Designing a nanobody against an Achromobacter biotin/lipoyl-containing protein

Target sequence: MDIEVVMPAIGAGTTQGKILQWLKQSGDAVKAGDILAEIETDKAVIELEALDSGVLHRIHVPAGDTEVPVGDVIATLLSEGGAAAEAASPPPAPAAVPADAPAAH

Starting nanobody, numbered sequentially along the chain: QVQLVESGGGLVQAEGSLRLSCLVSGDNFALYTLGWYRQAPGKQREFVARITVRGKLSYADSVRGRFTISKDNSKKTLYLQMGSLQPEDTAVYYCRLYIYRSYWGQGTQVTVSS

Computed backbone of the complex, before any changes:
């Protein structure tokens, strides 16, 4: 199952970004949550995480100074199909509070 | 500041239908990859359906033909129409939002009785 990885819309008003570095290569096995790339926008530098476990099938846009519009495909992830997301998420109990995640409610 | 709120779960008889909703608070809803996952007791959470930024729909084999994912950008809501429900569809259903990392809802319980 192919998943298109796009330049993310990090915040209001962000229209483009550039890829500072790919941390995986085409053909690499990845796990959900692995860092694929570092992306810079006018708002922040962020780490792009893999959506699902699988293989990073193709990189469409190399790292560099190229400005990439938000929503454009930058890579393709070949997912294992139906693989569980290993994301740290949910939801056990409430409000375990890590040091750097203030619960703003 | 992204929040996801699922609703629409409940108890339903086999062969019945439910529609799940996931309300998303976020600035760029149309630019998110959105999906549904489920976790039955004692199992790993599994993929159910996804709609990508570019509008591509994907379904797990176990639900293809029975479930339909959709979204309404004006209401910032993701939907899952579930038909022909069977007891093995019993699980907590989670909506997932992906931007550069994933955000998950708290889940809504779906129970299908025979």

All structures and outcomes below are computed rather than measured, so they are plausible but untested.

In round 1, the binder's CDR3 takes Tyr98→Lys and Tyr100→Ile, a pair disfavored by the calculation. In the parent sequence, the best design so far, Tyr98 hydrogen-bonds to the backbone of target Glu49 and lies against Glu49 and Leu51. Tyr100 rests on target Pro8, Ile10, Ile46 and Leu48, and its backbone pairs with that of Glu49. The variant cannot be placed reliably, perhaps because neither replacement covers these largely nonpolar surfaces as a ring does.

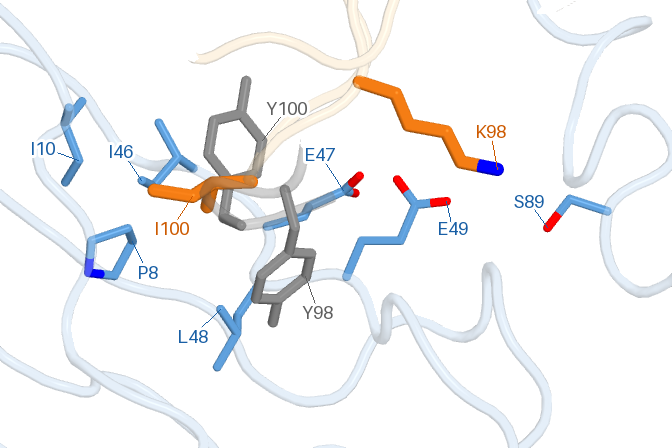
Tyr98→Lys and Tyr100→Ile near target Pro8, Ile10, Ile46, Leu48 and Glu49, with old side chains gray, new ones orange and target residues blue. Only one of the repeated predictions is pictured each time, with dashes for its possible hydrogen bonds; some don't hold up in repeat predictions, and the text doesn't count them.

Round 2 combines Thr33→Ser in CDR1, Lys56→Arg in CDR2 and Ile99→Asp in CDR3, and is predicted to weaken binding. Originally Thr33 grazes target Leu51, Lys56 hydrogen-bonds to the backbone of target Asp2, and Ile99 brushes target Pro8, Ala9 and Leu48. No dependable complex emerges, and the loss cannot be assigned to any one mutation.

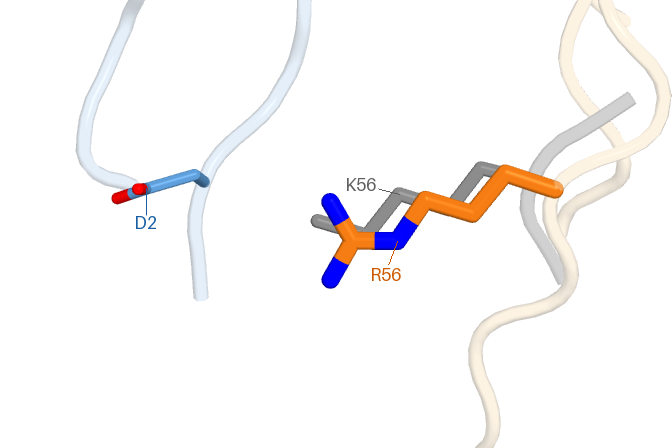
Lys56→Arg beside target Asp2, overlaid on the parent pose.

Round 3 introduces Asp27→Met and Asn28→Met in CDR1, which together are expected to hurt. Binder Asp27 sits against target Ala12, while Asn28 contacts target Ala9 and hydrogen-bonds to the backbone of Gly11. With the methionines, the placement becomes uncertain. This target loop may suit short polar side chains, since methionine cannot reproduce an amide's hydrogen bonding.

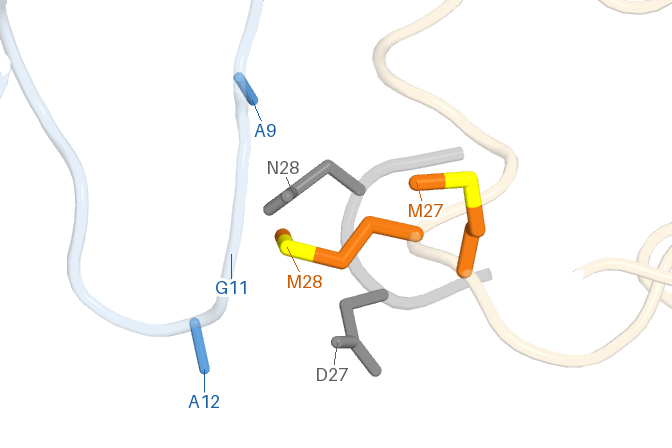
Asp27→Met and Asn28→Met near target Ala9, Gly11 and Ala12.

The round 4 variant, with Leu31→Tyr in CDR1, Lys56→Arg and Ile99→Ser, is inferior by the score. Binder Leu31 lies against target Ala9, and Ile99 lightly touches the same loop. A bulky ring and a small hydroxyl group may fit there less well, and arginine could disturb the bond to target Asp2. Without a trustworthy model of the complex, these remain guesses.

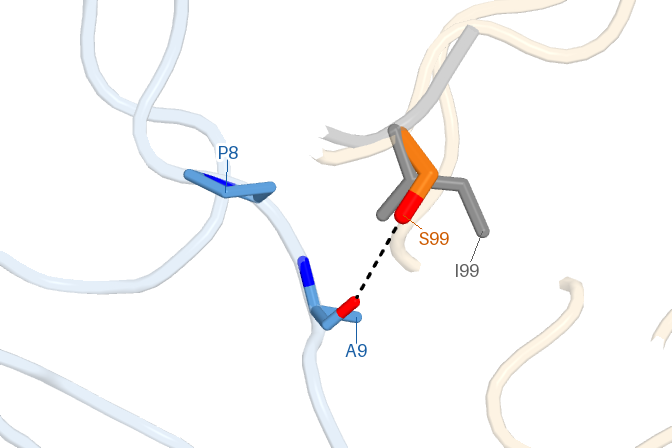
Ile99→Ser beside target Pro8 and Ala9.

For round 5, Leu57→Thr in CDR2 accompanies Ile99→Ala, and the calculation disfavors the result. Binder Leu57 has no persistent contact with the target and Ile99 only glancing ones, yet the variant finds no clear binding position. The contacts do not explain this.

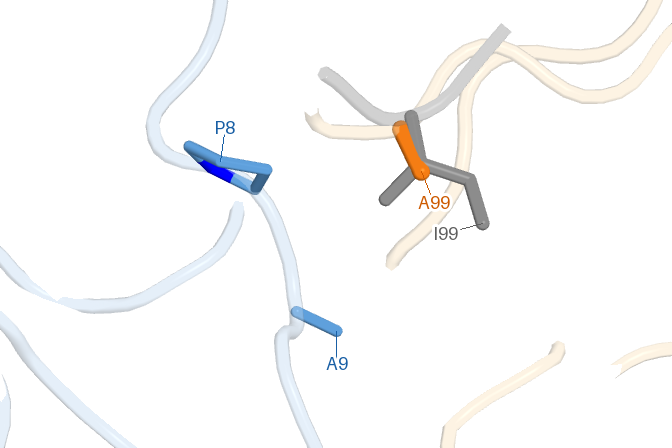
Ile99→Ala beside target Pro8 and Ala9.

Round 6 makes Ser58→Trp in CDR2 with Arg96→Leu and Tyr103→Trp in CDR3, and is predicted to strengthen binding. The large indole at 58 rests on target Met1, which serine only grazed. Arg96 had a salt bridge to target Asp52, plus a backbone hydrogen bond and packing with Leu51; leucine keeps just a light touch on Leu51. Neither residue at 103 makes steady contact.

The binder shifts, settling Ile99 against target Pro8 and Ala9. Its Tyr37 and Lys56 lose their hydrogen bonds to target Asp52 and Asp2, and its Phe47 leaves target Gly82. Added nonpolar contact may outweigh these losses, though no single mutation can be credited. This variant becomes the parent sequence.

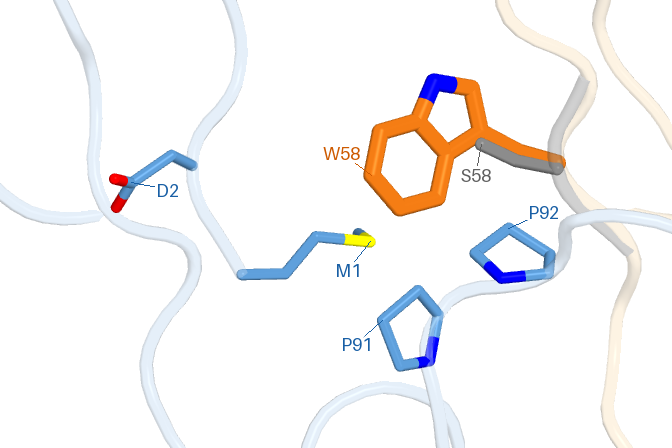
Ser58→Trp near target Met1 and Asp2, with the old binder overlaid on the new pose.

Round 7 brings Leu31→Glu, Arg50→Glu in CDR2 and Tyr98→Lys, and is strongly disfavored. Binder Arg50 lies against target Leu51 and forms a salt bridge with Asp52, so glutamate would probably turn attraction into repulsion. Charges also replace the leucine at target Ala9 and the ring at target Glu49 and Leu51. No convincing complex is found.

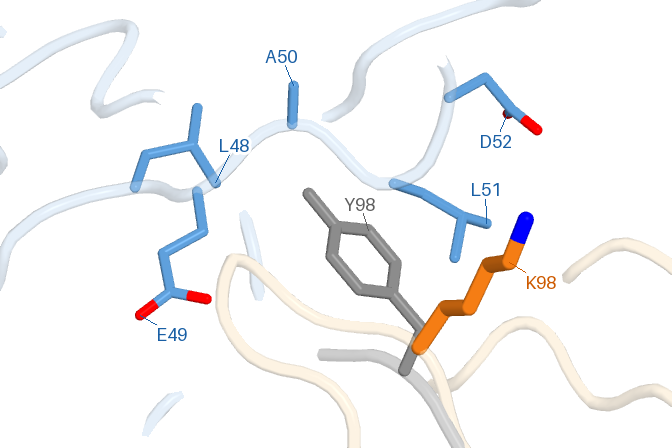
Tyr98→Lys near target Glu49 and Leu51, overlaid on the parent pose.

In round 8, Tyr59→Ile in CDR2 and Arg101→Ile in CDR3 are expected to hurt. Binder position 59 has no lasting contact either way. Isoleucine at 101 still lies against target Glu49, as arginine did, but offers the acid no complementary charge. The pose also moves, loosening binder Ile99 from target Pro8. Either effect could contribute.

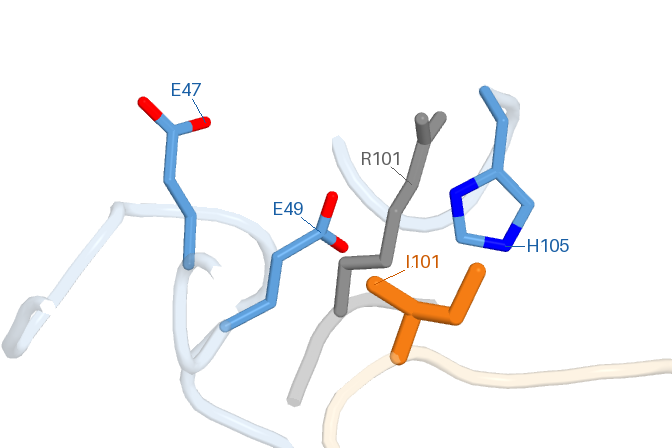
Arg101→Ile near target Glu47 and Glu49.

Round 9 pairs Arg50→Tyr with Tyr59→Trp and scores as inferior to the parent sequence. The tyrosine at 50 reaches target Ile3 but gives up arginine's contact with Leu51 and salt bridge to Asp52. Position 59 still makes no steady contact, and in the shifted complex binder Tyr98 no longer packs against target Glu49. A neutral ring seems a poor exchange for the charge pair.

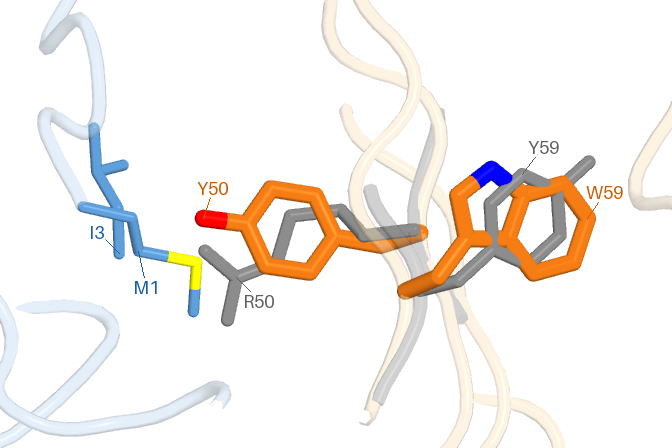
Arg50→Tyr and Tyr59→Trp with target Met1 and Ile3, the old binder overlaid on the new pose.

Arg50→Gln, Ile99→Tyr and Tyr100→Arg make up round 10, which is predicted to weaken binding greatly. The model cannot settle on a pose. Glutamine cannot form a salt bridge with target Asp52, tyrosine adds bulk where Ile99 meets target Pro8 and Ala9, and arginine brings charge to the hydrophobic patch that held Tyr100. Each is a plausible cost.

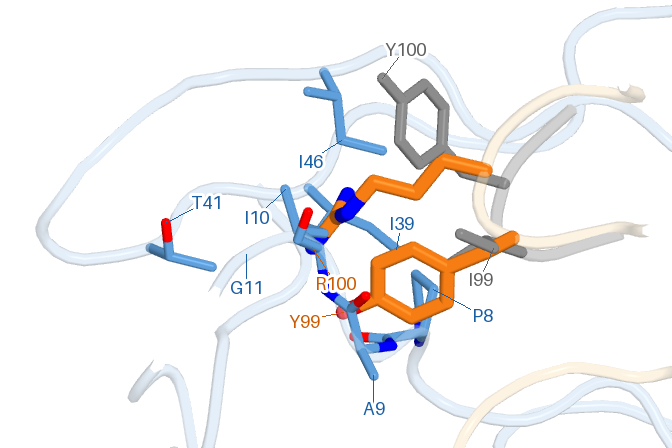
Ile99→Tyr and Tyr100→Arg near target Pro8, Ala9, Ile10 and Ile46, overlaid on the parent pose.

Round 11 tests Leu96→Val with Arg101→Gly, and the calculation disfavors it heavily. Binder Leu96 only skims target Leu51, and valine has even less reach. Glycine removes the side chain lying against target Glu49 and may make CDR3 too flexible. The resulting complex is too uncertain to interpret.

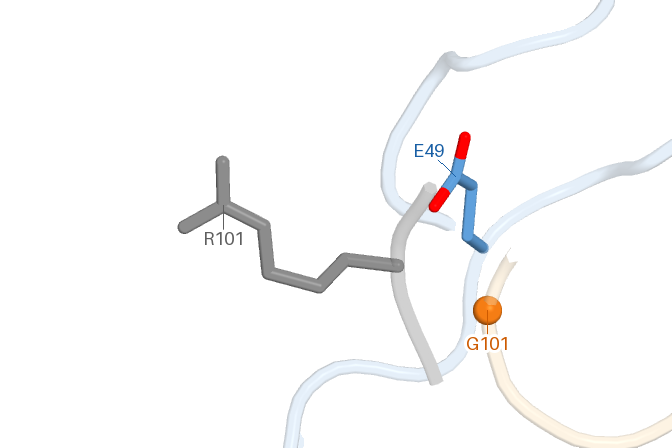
Arg101→Gly beside target Glu49.

With Arg50→Gly and Tyr59→Met, the round 12 variant is far inferior by the score. Binder Tyr59 has no regular target partner, whereas glycine at 50 removes everything arginine offered target Leu51 and Asp52. That is the likelier reason no reliable pose appears, although the mutations are not tested separately.

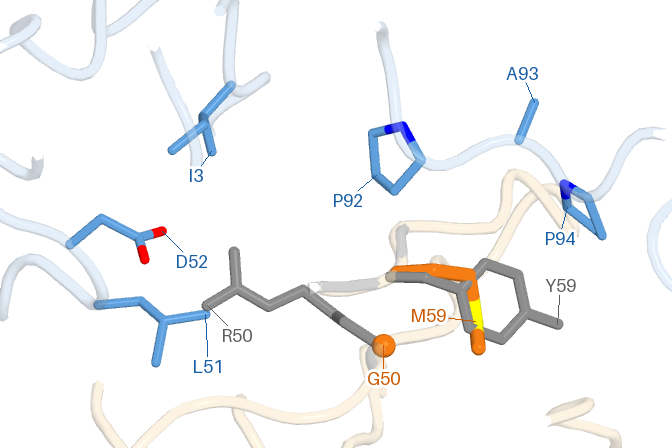
Arg50→Gly and Tyr59→Met with target Ile3, Leu51 and Asp52, overlaid on the parent pose.

In round 13, Tyr98→Ile and Arg101→Lys are expected to hurt considerably. Both binder positions face target Glu49, and the variant's placement is unresolved. Lysine keeps the positive charge but lacks arginine's flat guanidinium group. Isoleucine stays hydrophobic but has neither tyrosine's hydroxyl nor its broad ring. Charge and hydrophobicity alone appear insufficient along this target strand.

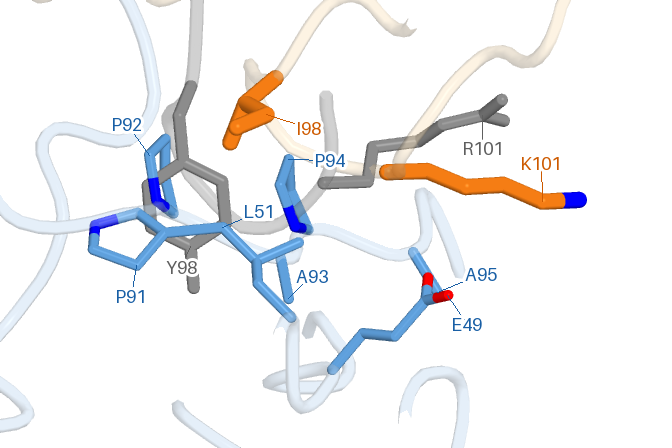
Tyr98→Ile and Arg101→Lys near target Glu49 and Leu51.

Round 14 applies Lys56→Thr, Leu96→Arg and Ile99→Gly, with a large predicted weakening of binding. In this parent sequence, Lys56 forms a salt bridge with target Glu4, which threonine cannot make. Glycine strips away the side chain resting on target Pro8 and Ala9. Replacing the lightly touching Leu96 with the original arginine does not offset the other changes, and no credible pose results.

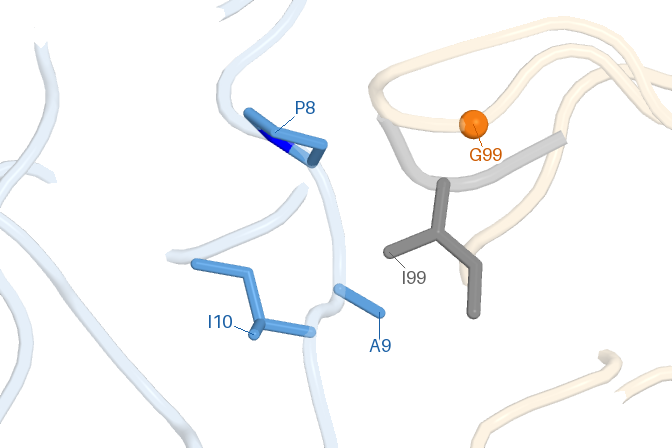
Ile99→Gly near target Pro8, Ala9 and Ile10.

Round 15 joins Thr33→Ile with Ile99→Asp and is favored by the calculation. Binder Ile33 packs against target Leu51, which threonine only brushed, while Asp99 keeps just a faint contact with target Pro8 and leaves Ala9. As the complex adjusts, binder Leu31 also leaves Ala9, and Arg54 leaves target Val73. The isoleucine-leucine pairing is the most evident gain, though it is not isolated. Asp99 also appeared in round 2, so its effect may depend on accompanying changes. Both mutations enter the parent sequence.

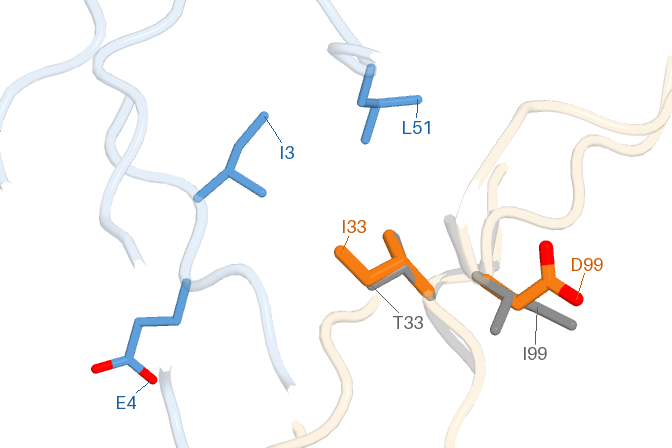
Thr33→Ile and Ile99→Asp with target Ile3, Glu4 and Leu51, the old binder overlaid on the new pose.

Trp58→Ser and Leu96→His, in round 16, give a design that is superior by the score. Serine returns to grazing target Met1, so the tryptophan's packing is dispensable here. Histidine lies against target Leu51, which leucine scarcely reached. In the new pose, binder Arg50 moves from target Leu51 to Ile3, and Arg54 regains target Val73. The imidazole may fit beside Leu51 better than leucine does, but the pair shares the credit. Both are carried forward.

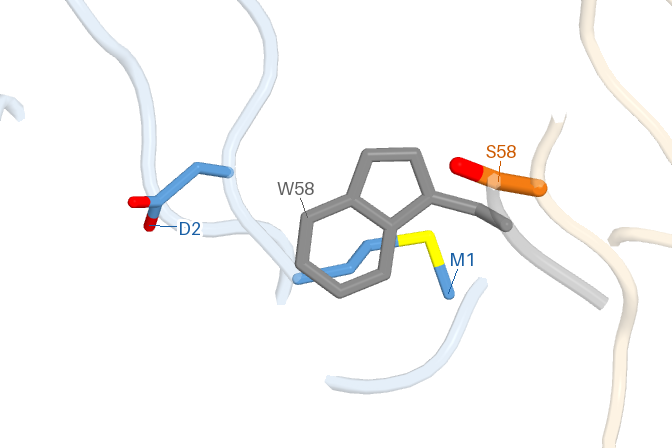
Trp58→Ser near target Met1 and Asp2.

Round 17 combines Lys56→Asn with Arg101→His and Ser102→Thr in CDR3, and is predicted to weaken binding. His101 keeps the contact with target Glu49 and adds a hydrogen bond, while position 102 still skims target Glu49 and Leu51. However, the shorter Asn56 only brushes target Glu4, whereas lysine had again been bonded to the Asp2 backbone. The binder shifts, losing Asp27's contact with target Ala12, Asn28's bond to Gly11 and His96's packing on Leu51. These losses probably outweigh the new bond.

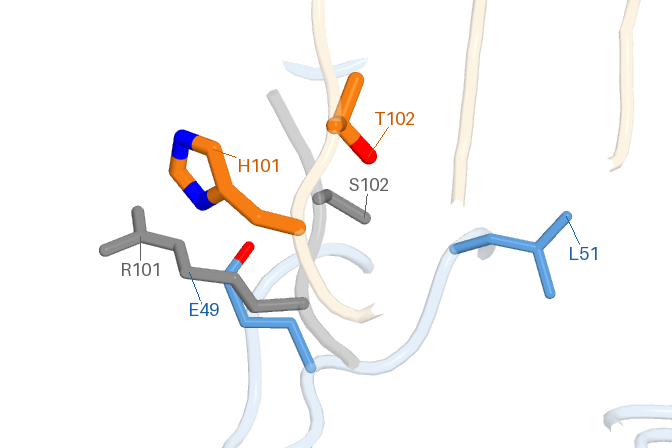
Arg101→His and Ser102→Thr near target Glu49 and Leu51.

In round 18, the calculation disfavors Asn28→Asp, Ser58→Pro and Asp99→Asn. Binder Asp28 stays against target Ala9 but loses the hydrogen bond to the Gly11 backbone, perhaps because a carboxylate cannot donate one. Pro58 gains packing on target Met1, and position 99 remains peripheral. With the pose shifted, binder Phe47 trades target Met1 for Ala83, Arg50 trades Ile3 for Leu51, and Leu31 loses a contact it had acquired with target Val70.

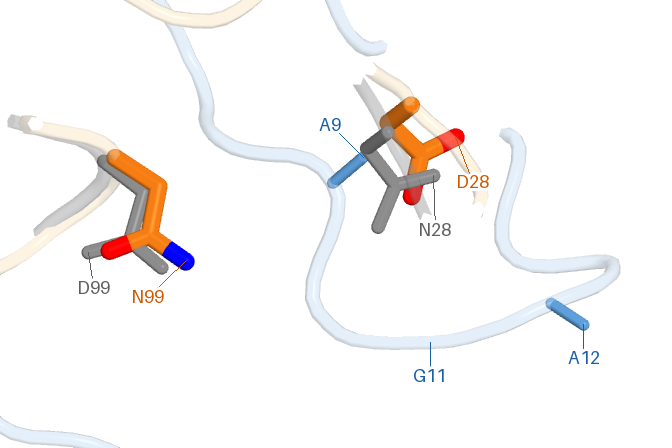
Asn28→Asp and Asp99→Asn with target Ala9, Gly11 and Ala12.

Round 19 introduces Ile33→Asn and, in CDR2, Val53→Phe, and is expected to hurt substantially. Polar Asn33 no longer holds target Leu51. Phe53 rests on target Val6 as valine did, but its bulk may contribute to a shift that separates binder Leu31, Phe47 and Arg50 from target Val70, Met1 and Ile3, respectively. A new hydrogen bond from binder Arg54 to the backbone of target Gly71 apparently cannot repay so much lost hydrophobic contact.

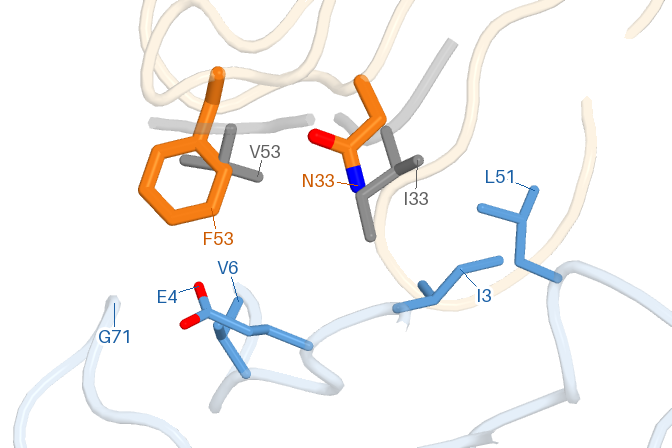
Ile33→Asn and Val53→Phe near target Ile3, Val6 and Leu51.

The best design is therefore that of round 16, which differs from the start by Thr33→Ile, Arg96→His, Ile99→Asp and Tyr103→Trp. It is far superior to the start by the score, although its interface is predicted with only moderate confidence.

Final sequence: QVQLVESGGGLVQAEGSLRLSCLVSGDNFALYILGWYRQAPGKQREFVARITVRGKLSYADSVRGRFTISKDNSKKTLYLQMGSLQPEDTAVYYCHLYDYRSWWGQGTQVTVSS

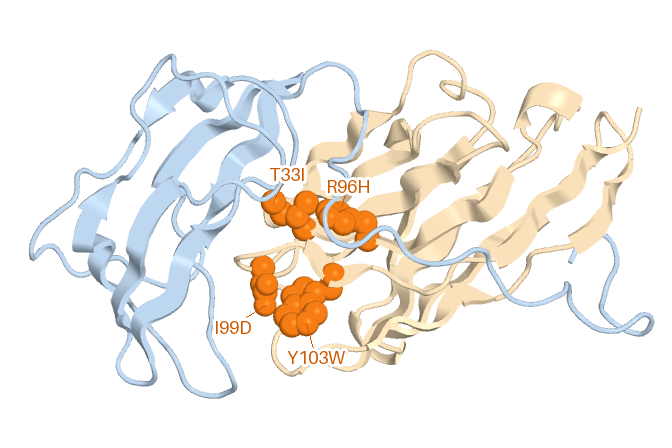
The final complex, with the target pale blue, the binder pale orange and side chains that differ from the start as orange spheres.

Because every round changes several residues, the target's preferences are inferences. The predictions favor tyrosines at binder positions 98 and 100, the first along target Glu49 and Leu51, the second over Pro8, Ile10, Ile46 and Leu48. They also favor surrounding target Leu51 with a hydrophobic residue at 33, such as isoleucine, and histidine at 96. Binder Val53 and Phe47 add nonpolar contact at target Val6 and Met1.

Around this core, the predictions favor long basic side chains facing the target's acids: binder Arg50 at Asp52, Arg54 at Glu4, Arg101 at Glu49, and Lys56 at the Asp2 backbone. Binder Asn28 supplies an amide for the backbone of target Gly11. Positions 58 and 99 look less demanding, since favored designs carry quite different residues there. On this evidence, avoid removing either CDR3 tyrosine, neutralizing or reversing the charge at 50, placing a small polar residue at 33, or giving up Asn28, Lys56 or Arg101 for a local gain in contact.